Target, a pyridoxamine 5'-phosphate oxidase family protein from a gammaproteobacterium: MGLVSWSEFQQATPDIAAIGHRLLHHPDRGEVAILATVGRQGAPRVAPVCPVFTHHALYVLASRATPKVLQLRRDPRYALHAQVGATDLEFQVNGRVRPVDSPVERSSVLGAITFDSFDPEDPIFELLIGRAIAVVWPAPDSPTKLRWPPADRAPAD
Starting binder, an 83-residue minibinder: GKTKEEKKKEKAEYLIQWMAIFVKMHVKWSKKIVKAIKEINSGKASEERKEELKEKIKEYAEKIEKNIESFKERKEELKEVLS

Computed backbone of the complex, before any changes:
């Protein structure tokens, strides 16, 4: 099953992507997502991150240039969950990261950042999308789950 | 494969692109400082907000200093590539 950029994901499933963008794109401040990575011997790890959207893709900066960078370079699998709260929406994605090593692409990402807390030398990773889940809560006990790819085509993993 | 001159040219372009990033970031932090000073002097900021902005100005200045160091490192490396 293929991995796609955020723009390709948006074209494939505009409604799910719109929920994700609403929950992940914050022009003011703050960490709005939790990134899960795979540590040594498969150990799960989580950390808060500030996702960055460009016209084409979704990225994260590994602003804490520590174990997270090594983890993603060793094992590119990730999951990202938007922060939950007082909203009636939830969003998560998983897939694999692609390191952004080109200074030209890096400059584009850095130009899209709206928050202050970053280092221009921080490693940057694109989040390629393999699967997504959005949850809509029209009432407290009545969630509706939206999945991409549709469940009958979802890869075993 | 790539010739020695092609690899040298690619390395130089890589370094120049990084130097451009640091210039772009220097401009970004400088603009943030100017904006913060304007808000401090606006007459509309509380004393608490003014203190917050002064702390931000210190942070932006530190980022500029680090950017200057990073720029200089890439410049020295470029000089070696071109020598």
């Amino acid at each position: 099953m293929g991995l796609v950029s955020w723009s390709e994901f948006q074209q494939a499933t505009p409604d799910i992507a719109a929920i994700g963008h609403r929950l992940l794109h914050h022009p003011d401040r703050g960490e709005v997502a939790i990134l899960a990575t795979v540590g040594r011997q498969g150990a799960p790890r989580v950390a808060p991150v500030c996702p960055v959207f460009t016209h084409h893709a979704l990225y994260v900066l590994a602003s804490r240039a520590t174990p997270k960078v090594l983890q993603l370079r060793r094992d590119p699998r990730y999951a990202l969950h938007a922060q939950v709260g007082a909203t009636d929406l939830e969003f998560q994605v998983n897939g694999r990261v692609r390191p952004v090593d080109s200074p030209v692409e890096r400059s584009s990402v850095l130009g899209a950042i709206t928050f202050d807390s970053f280092d221009p030398e921080d490693p940057i990773f694109e989040l390629l999308i393999g699967r997504a889940i959005a949850v809509v809560w029209p009432a407290p006990d009545s969630p509706t789950k939206l999945r991409w790819p549709p469940a009958d085509r979802a890869p075993a993993d | 494969g790539k010739t020695k001159e092609e690899k040298k040219k690619e390395k130089a372009e890589y370094l120049i692109q990084w130097m451009a990033i640091f210039v772009k970031m220097h401009v970004k932090w400088s603009k943030k400082i100017v904006k913060a000073i304007k808000e401090i002097n606006s007459g509309k900021a509380s004393e608490e907000r003014k203190e917050e902005l002064k702390e931000k100005i210190k942070e932006y200045a530190e980022k500029i200093e680090k950017n200057i160091e990073s720029f200089k490192e890439r410049k020295e490396e470029l000089k070696e590539v071109l020598s």

All structures and all outcomes described here were computed, not measured, so whether any of these designs binds in reality is unknown. The site on the target combined a helical stretch, running from Pro103 to Gly111, with loops that contributed Arg64, Asp101 and the residues from Ile113 to Glu121. It offered greasy surface at Pro103, Leu110, Phe118 and Pro120, and negative charge at Asp116, Asp119 and Glu121. The binder met it with two helices. In helix 1, Tyr14, Gln17, Trp18 and Ile21 lay along the target's Pro103 to Ser107, while Phe22, Met25, Lys28, Trp29 and Lys32 faced its loops. In helix 2, Tyr60, Lys63, Lys66, Ser70 and Arg74 made mostly polar contacts with Asp116, Phe118, Asp119 and Glu121. The starting design served as the first baseline, and each variant was compared with the best design up to that point.

The first variant carried the mutation Trp18 to Tyr in helix 1. Trp18 had packed against the target's Pro103, Arg106 and Glu121, bridging its helix and loop. The variant was far inferior by the score, and the baseline was kept. The model did not settle on a reliable placement, so no contacts could be read for Tyr18. The smaller tyrosine ring probably could not cover the same three residues.

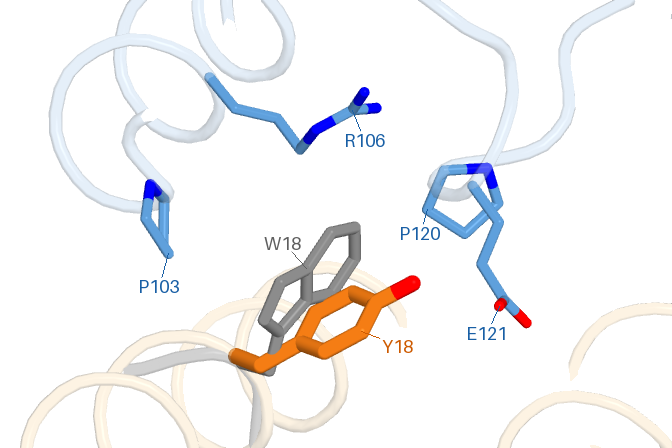
Trp18 to Tyr, with the old side chain in gray, the new one in orange and the target's Pro103, Arg106, Pro120 and Glu121 in blue. The close-ups each come from a single predicted structure, whose polar contacts are dashed; the description keeps to bonds found in a majority of the models.

Next came Tyr14 to Trp, near the start of helix 1, where the tyrosine had rested on the target's Pro103. Computed binding went down, and Tyr14 stayed. This interface, too, was predicted without confidence, which left no contacts to compare. The larger tryptophan may have been too bulky for this spot, but the model could not show it.

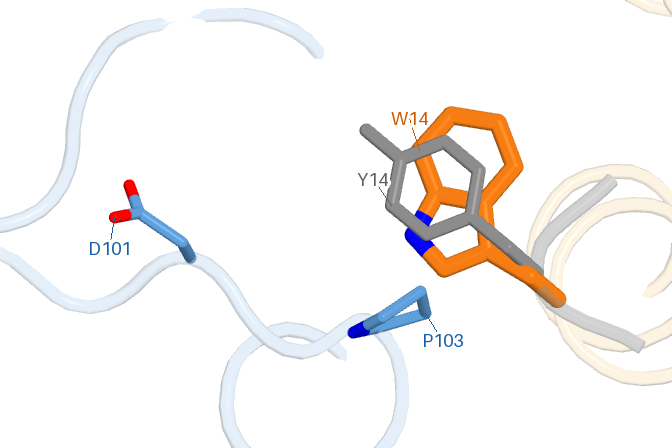
Tyr14 to Trp, with the target's Asp101 and Pro103.

The mutation Ser70 to Arg was made in helix 2, where the short serine had formed a hydrogen bond with the target's Glu121. Predicted affinity increased, and Arg70 became part of the baseline. The new side chain formed salt bridges with both Asp119 and Glu121 and also packed against Glu121. A long, positively charged residue was probably a better match for this acidic pair than a small neutral one.

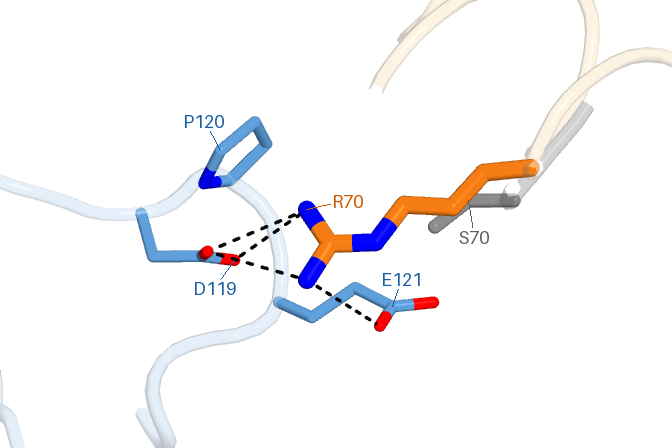
Ser70 to Arg, with the target's Asp119, Pro120 and Glu121.

Lys28 to Arg followed, in the middle of helix 1. The lysine had hydrogen-bonded to the backbone of the target's Ile113 and packed against Phe118. By the score the variant was superior, and it replaced the baseline. Arg28 kept both contacts, added hydrogen bonds to the backbone of Leu110 and Phe115, and formed a salt bridge with Asp116. The binder's Lys24 lost its bond to the backbone of Ser107. Arginine can form more hydrogen bonds than lysine, which likely suited a loop with several exposed backbone groups.

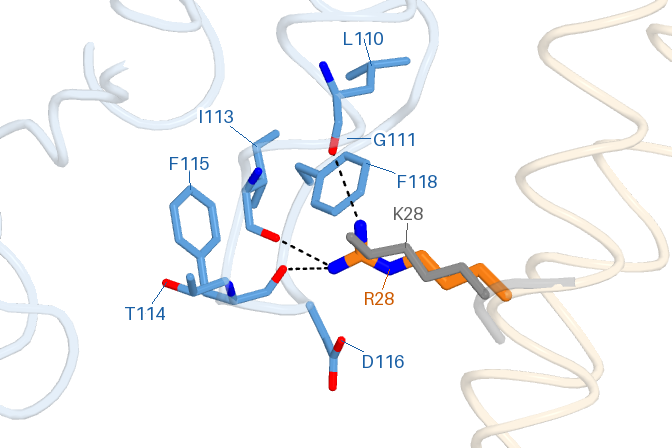
Lys28 to Arg, with the target's Leu110, Gly111, Ile113, Thr114, Phe115, Asp116 and Phe118.

The next variant changed Arg70 to Ala, removing the side chain that had paired with the target's Asp119 and Glu121. Computed binding fell sharply, so the arginine was retained. The model gave no dependable pose, and the fate of the neighboring contacts could not be judged. Losing the positive charge opposite two acids is the likeliest reason.

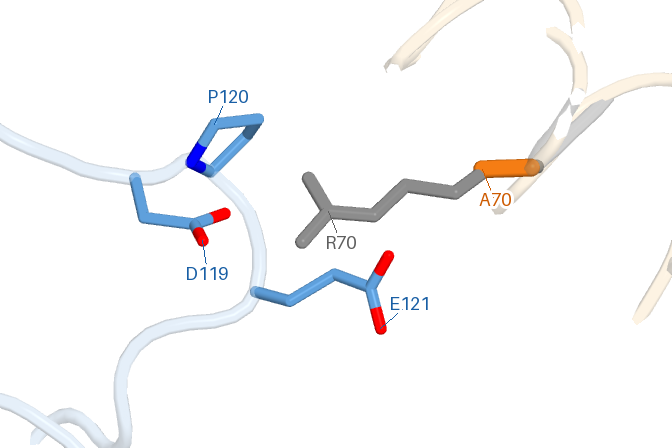
Arg70 to Ala, with the target's Asp119, Pro120 and Glu121.

Two mutations in helix 1 were then combined, Ile21 to Val and Lys24 to Leu. Ile21 had packed against the target's Pro103, Arg106 and Ser107, and Lys24 had hydrogen-bonded to Ser107. Predicted affinity was essentially unchanged, and the baseline stood. Val21 no longer reached Ser107, while Leu24 packed against that serine instead of bonding to it. The binder's Lys32 gained a hydrogen bond to the backbone of Thr114. Small losses and gains may have cancelled out, though the pair cannot show what either mutation did alone.

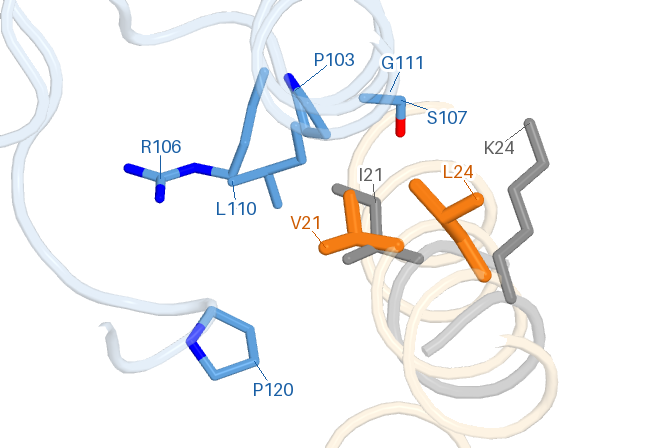
Ile21 to Val and Lys24 to Leu, with the target's Pro103, Arg106, Ser107, Leu110, Gly111 and Pro120.

Position 24 was also changed by itself, from Lys to Gln, again starting from the lysine that bonded to the target's Ser107. This variant was superior by the score and was carried forward. Gln24 hydrogen-bonded to both the side chain and the backbone of Ser107 and packed against it. Nearby, Met25 now touched Leu110, while Arg28 gave up its bond to the backbone of that residue. A neutral polar side chain probably suited the uncharged serine better than a lysine with no acidic partner there.

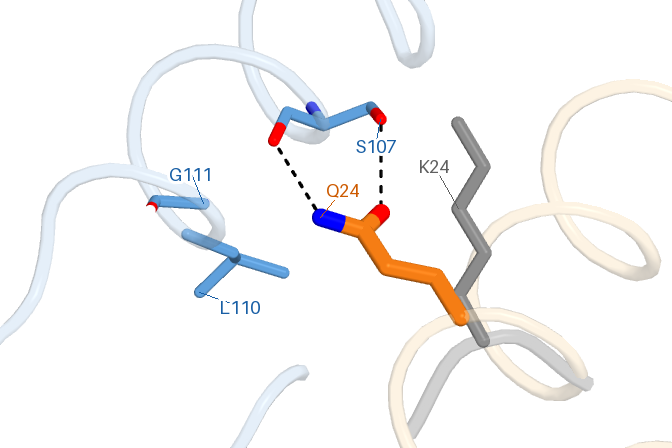
Lys24 to Gln, with the target's Ser107, Leu110 and Gly111.

Trp18 was mutated again, this time to Met, with the tryptophan still spanning the target's Pro103, Arg106 and Glu121. Computed binding went down, and Trp18 was kept. Met18 held on to Pro103 alone, and contacts made by the neighboring Gln17, Ile21 and Met25 were also lost. The slimmer side chain, without an aromatic ring, likely left too much of this surface uncovered.

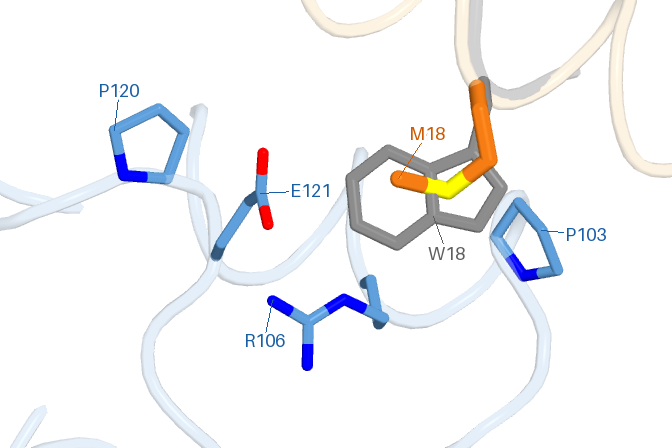
Trp18 to Met, with the target's Pro103, Arg106, Pro120 and Glu121.

Phe22 to Arg came next, one turn along helix 1 from Trp18. In the baseline the phenylalanine packed against the target's Glu121. The variant was inferior by the score and was dropped. Arg22 did form a salt bridge with Glu121 while still packing on it, but the binder's Arg70 lost its salt bridge with Asp119 and its packing on Glu121. The second arginine may have competed with Arg70 for the same acid, so that a new charge pair brought no net benefit.

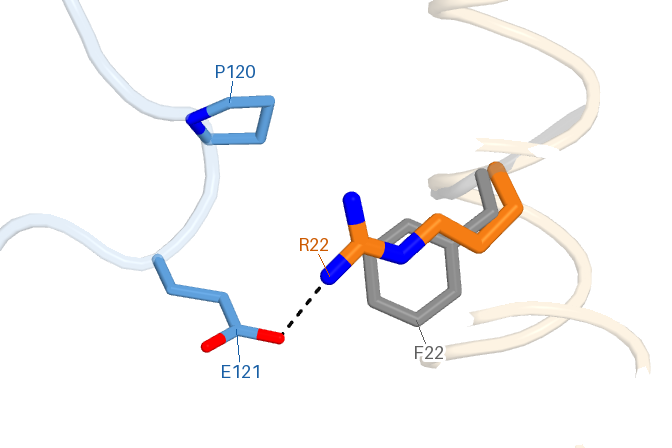
Phe22 to Arg, with the target's Pro120 and Glu121.

The same phenylalanine was also replaced by Tyr, a change that kept the ring and added a hydroxyl group. Predicted affinity barely moved, and Phe22 remained. Tyr22 made a hydrogen bond with the target's Glu121, but the salt bridge between the binder's Arg74 and that same residue disappeared. One polar contact seems to have been exchanged for another.

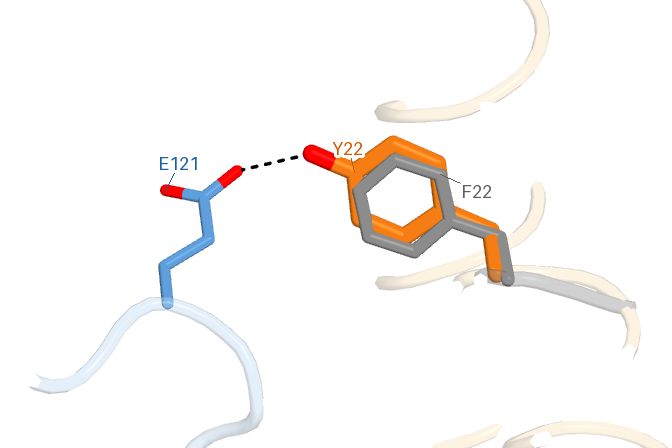
Phe22 to Tyr, with the target's Glu121.

A double variant in helix 2 combined Lys56 to Ala with Lys66 to Gln. Lys56 had come only marginally near the target's Asp116, whereas Lys66 had formed a salt bridge with Asp119. The result was a large drop in computed binding, and both lysines were kept. Neither Ala56 nor Gln66 held a stable contact with the target. The loss of positive charge near acidic residues probably hurt, and the broken salt bridge is the more visible loss, but the two effects were not separated.

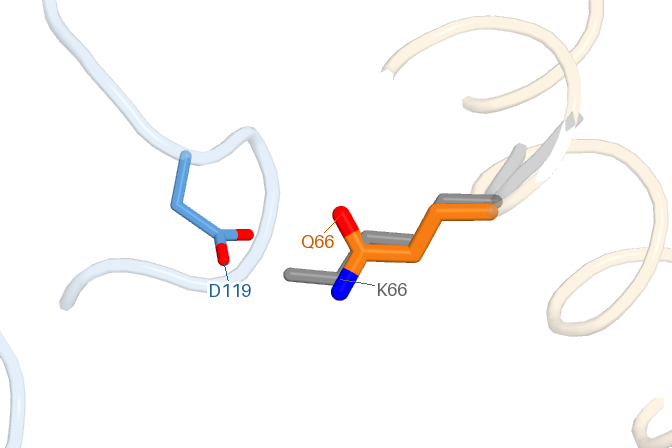
Lys66 to Gln, from the variant that also carried Lys56 to Ala, with the target's Asp119.

In the variant with Lys32 to Val, near the end of the helix 1 contact surface, the mutation replaced a lysine that packed against the target's Asp116 and formed a salt bridge with it. Predicted affinity decreased, and the lysine stayed. Val32 still packed against Asp116 but could not pair with its charge, and the binder's Tyr60 lost its hydrogen bond to the same residue. New contacts from Arg28 and Trp29 evidently did not make up for this. An uncharged, greasy side chain is a poor partner for an aspartate.

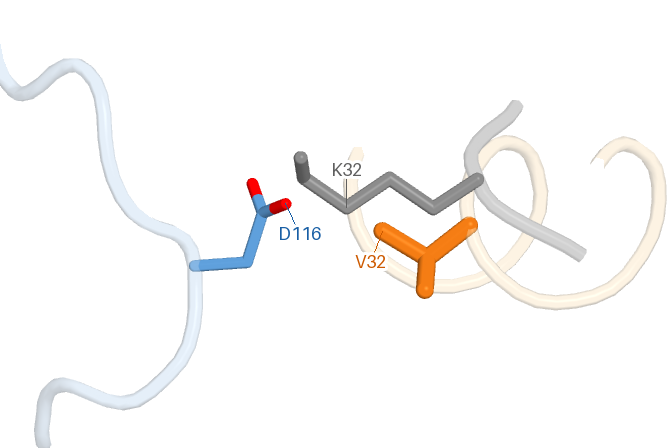
Lys32 to Val, with the target's Asp116.

Tyr14 to Ile and Arg70 to Asn were tested together, one in each helix. Tyr14 packed against the target's Pro103; Arg70 paired with Asp119 and Glu121, although it also sat near the like-charged Arg64. By the score this variant was inferior, and the baseline did not change. Ile14 kept only a trace of contact with Pro103, and Asn70 kept a hydrogen bond to Glu121 but no salt bridge. Both changes removed contacts, through a lost ring and a lost charge, so the decline cannot be assigned to either one.

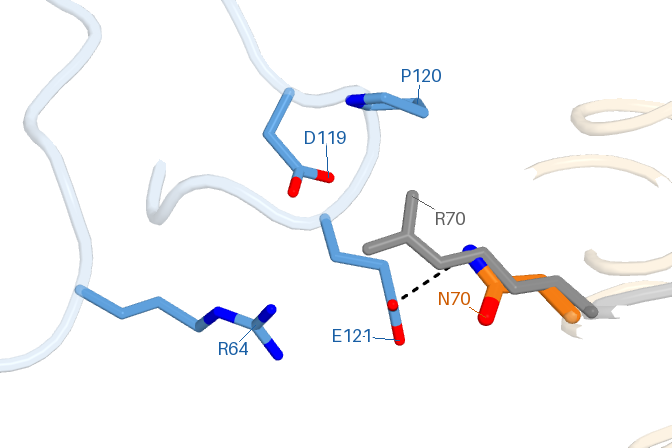
Arg70 to Asn, from the variant that also carried Tyr14 to Ile, with the target's Arg64, Asp119, Pro120 and Glu121.

Another pair joined His26 to Ile in helix 1 with Ala61 to Lys in helix 2. Neither original residue had a stable contact with the target. Computed binding went up, and both mutations entered the baseline. The new residues did not touch the target either; the only gain was a hydrogen bond from the binder's Lys63 to the backbone of Asp116. The contacts do not explain the improvement, nor do they show which mutation mattered.

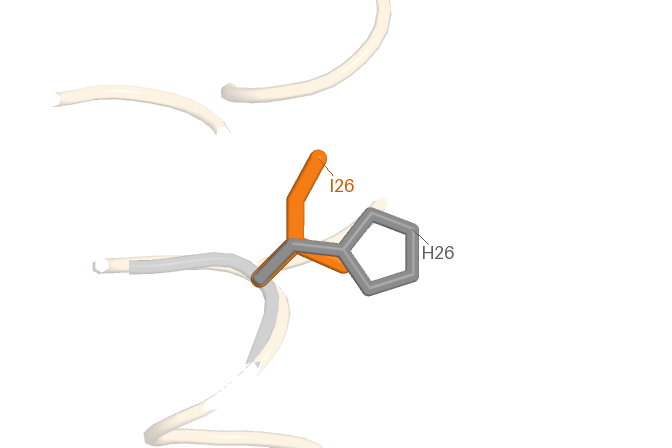
His26 to Ile, from the variant that also carried Ala61 to Lys, with no target residue close enough to be drawn.

Met25 to Trp was made at the center of helix 1, where the methionine packed against the target's Leu110, Phe118 and Pro120. The variant proved far inferior by the score, and Met25 was retained. Trp25 touched Ile113 but lost Phe118, and the binder's Gln24 lost its backbone bond to Ser107 and its packing there. The bulky ring system probably disturbed a closely fitted neighborhood.

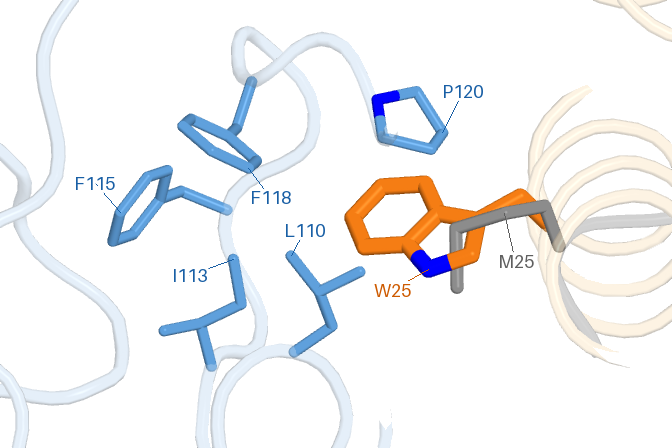
Met25 to Trp, with the target's Leu110, Ile113, Phe115, Phe118 and Pro120.

Phe22 to Leu replaced the ring that lay against the target's Glu121 with a smaller greasy side chain. Predicted affinity decreased greatly, and the phenylalanine was kept. Leu22 made no lasting contact with the target, and Gln24 no longer packed against Ser107. Leucine was probably too small to reach what the aromatic ring had covered.

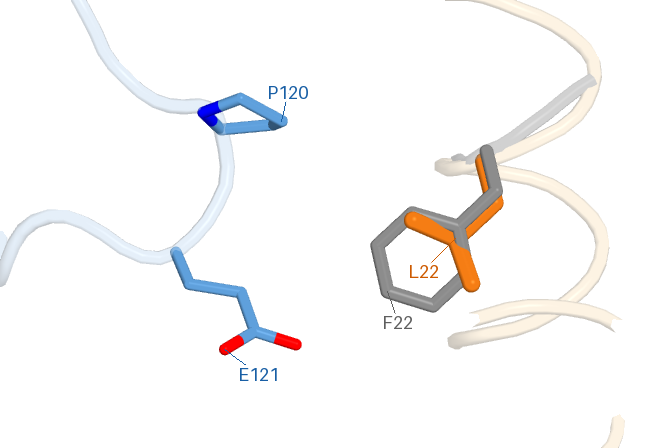
Phe22 to Leu, with the target's Pro120 and Glu121.

The best design overall was therefore the baseline carrying Lys24 to Gln, His26 to Ile, Lys28 to Arg, Ala61 to Lys and Ser70 to Arg. It was far superior to the starting design by the score, and its interface was predicted with confidence.

Best design: GKTKEEKKKEKAEYLIQWMAIFVQMIVRWSKKIVKAIKEINSGKASEERKEELKEKIKEYKEKIEKNIERFKERKEELKEVLS

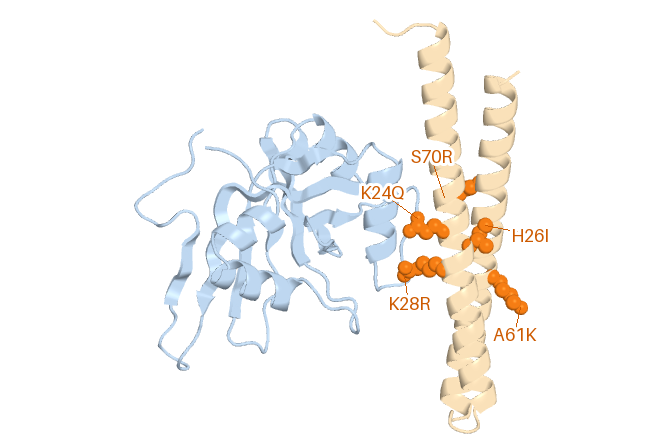
The whole complex of the best design, with the target in pale blue, the binder in pale orange and the side chains that differ from the starting design as orange spheres.

Taken together, the predictions favor a binder that sets aromatic and greasy side chains against the target's helix and prolines, and positive charge against its acidic loops. At position 18 they favor tryptophan, whose broad contact with Pro103, Arg106 and Glu121 neither tyrosine nor methionine replaced. Position 14 appears to want tyrosine over Pro103: tryptophan did worse, while isoleucine was tested only alongside another mutation. Position 22 calls for an aromatic ring, with phenylalanine and tyrosine about equal, and leucine and arginine are best avoided. Position 25 suits the slender methionine better than tryptophan.

Among the polar positions, glutamine was favored over lysine at 24, opposite Ser107, and arginine over lysine at 28, beside the loop backbone and Asp116. Position 32 needs a positive charge for Asp116. Position 70 favors arginine facing Asp119 and Glu121; serine was weaker by prediction and alanine far weaker, while asparagine was seen only in a pair. Lysine at 66 probably matters for Asp119, although it was tested only together with position 56. The gain from isoleucine at 26 and lysine at 61 belongs to the pair and remains unexplained. The main things to avoid are removing positive charge that faces the acids, crowding a second arginine onto Glu121, and changing the size of a side chain that already fits.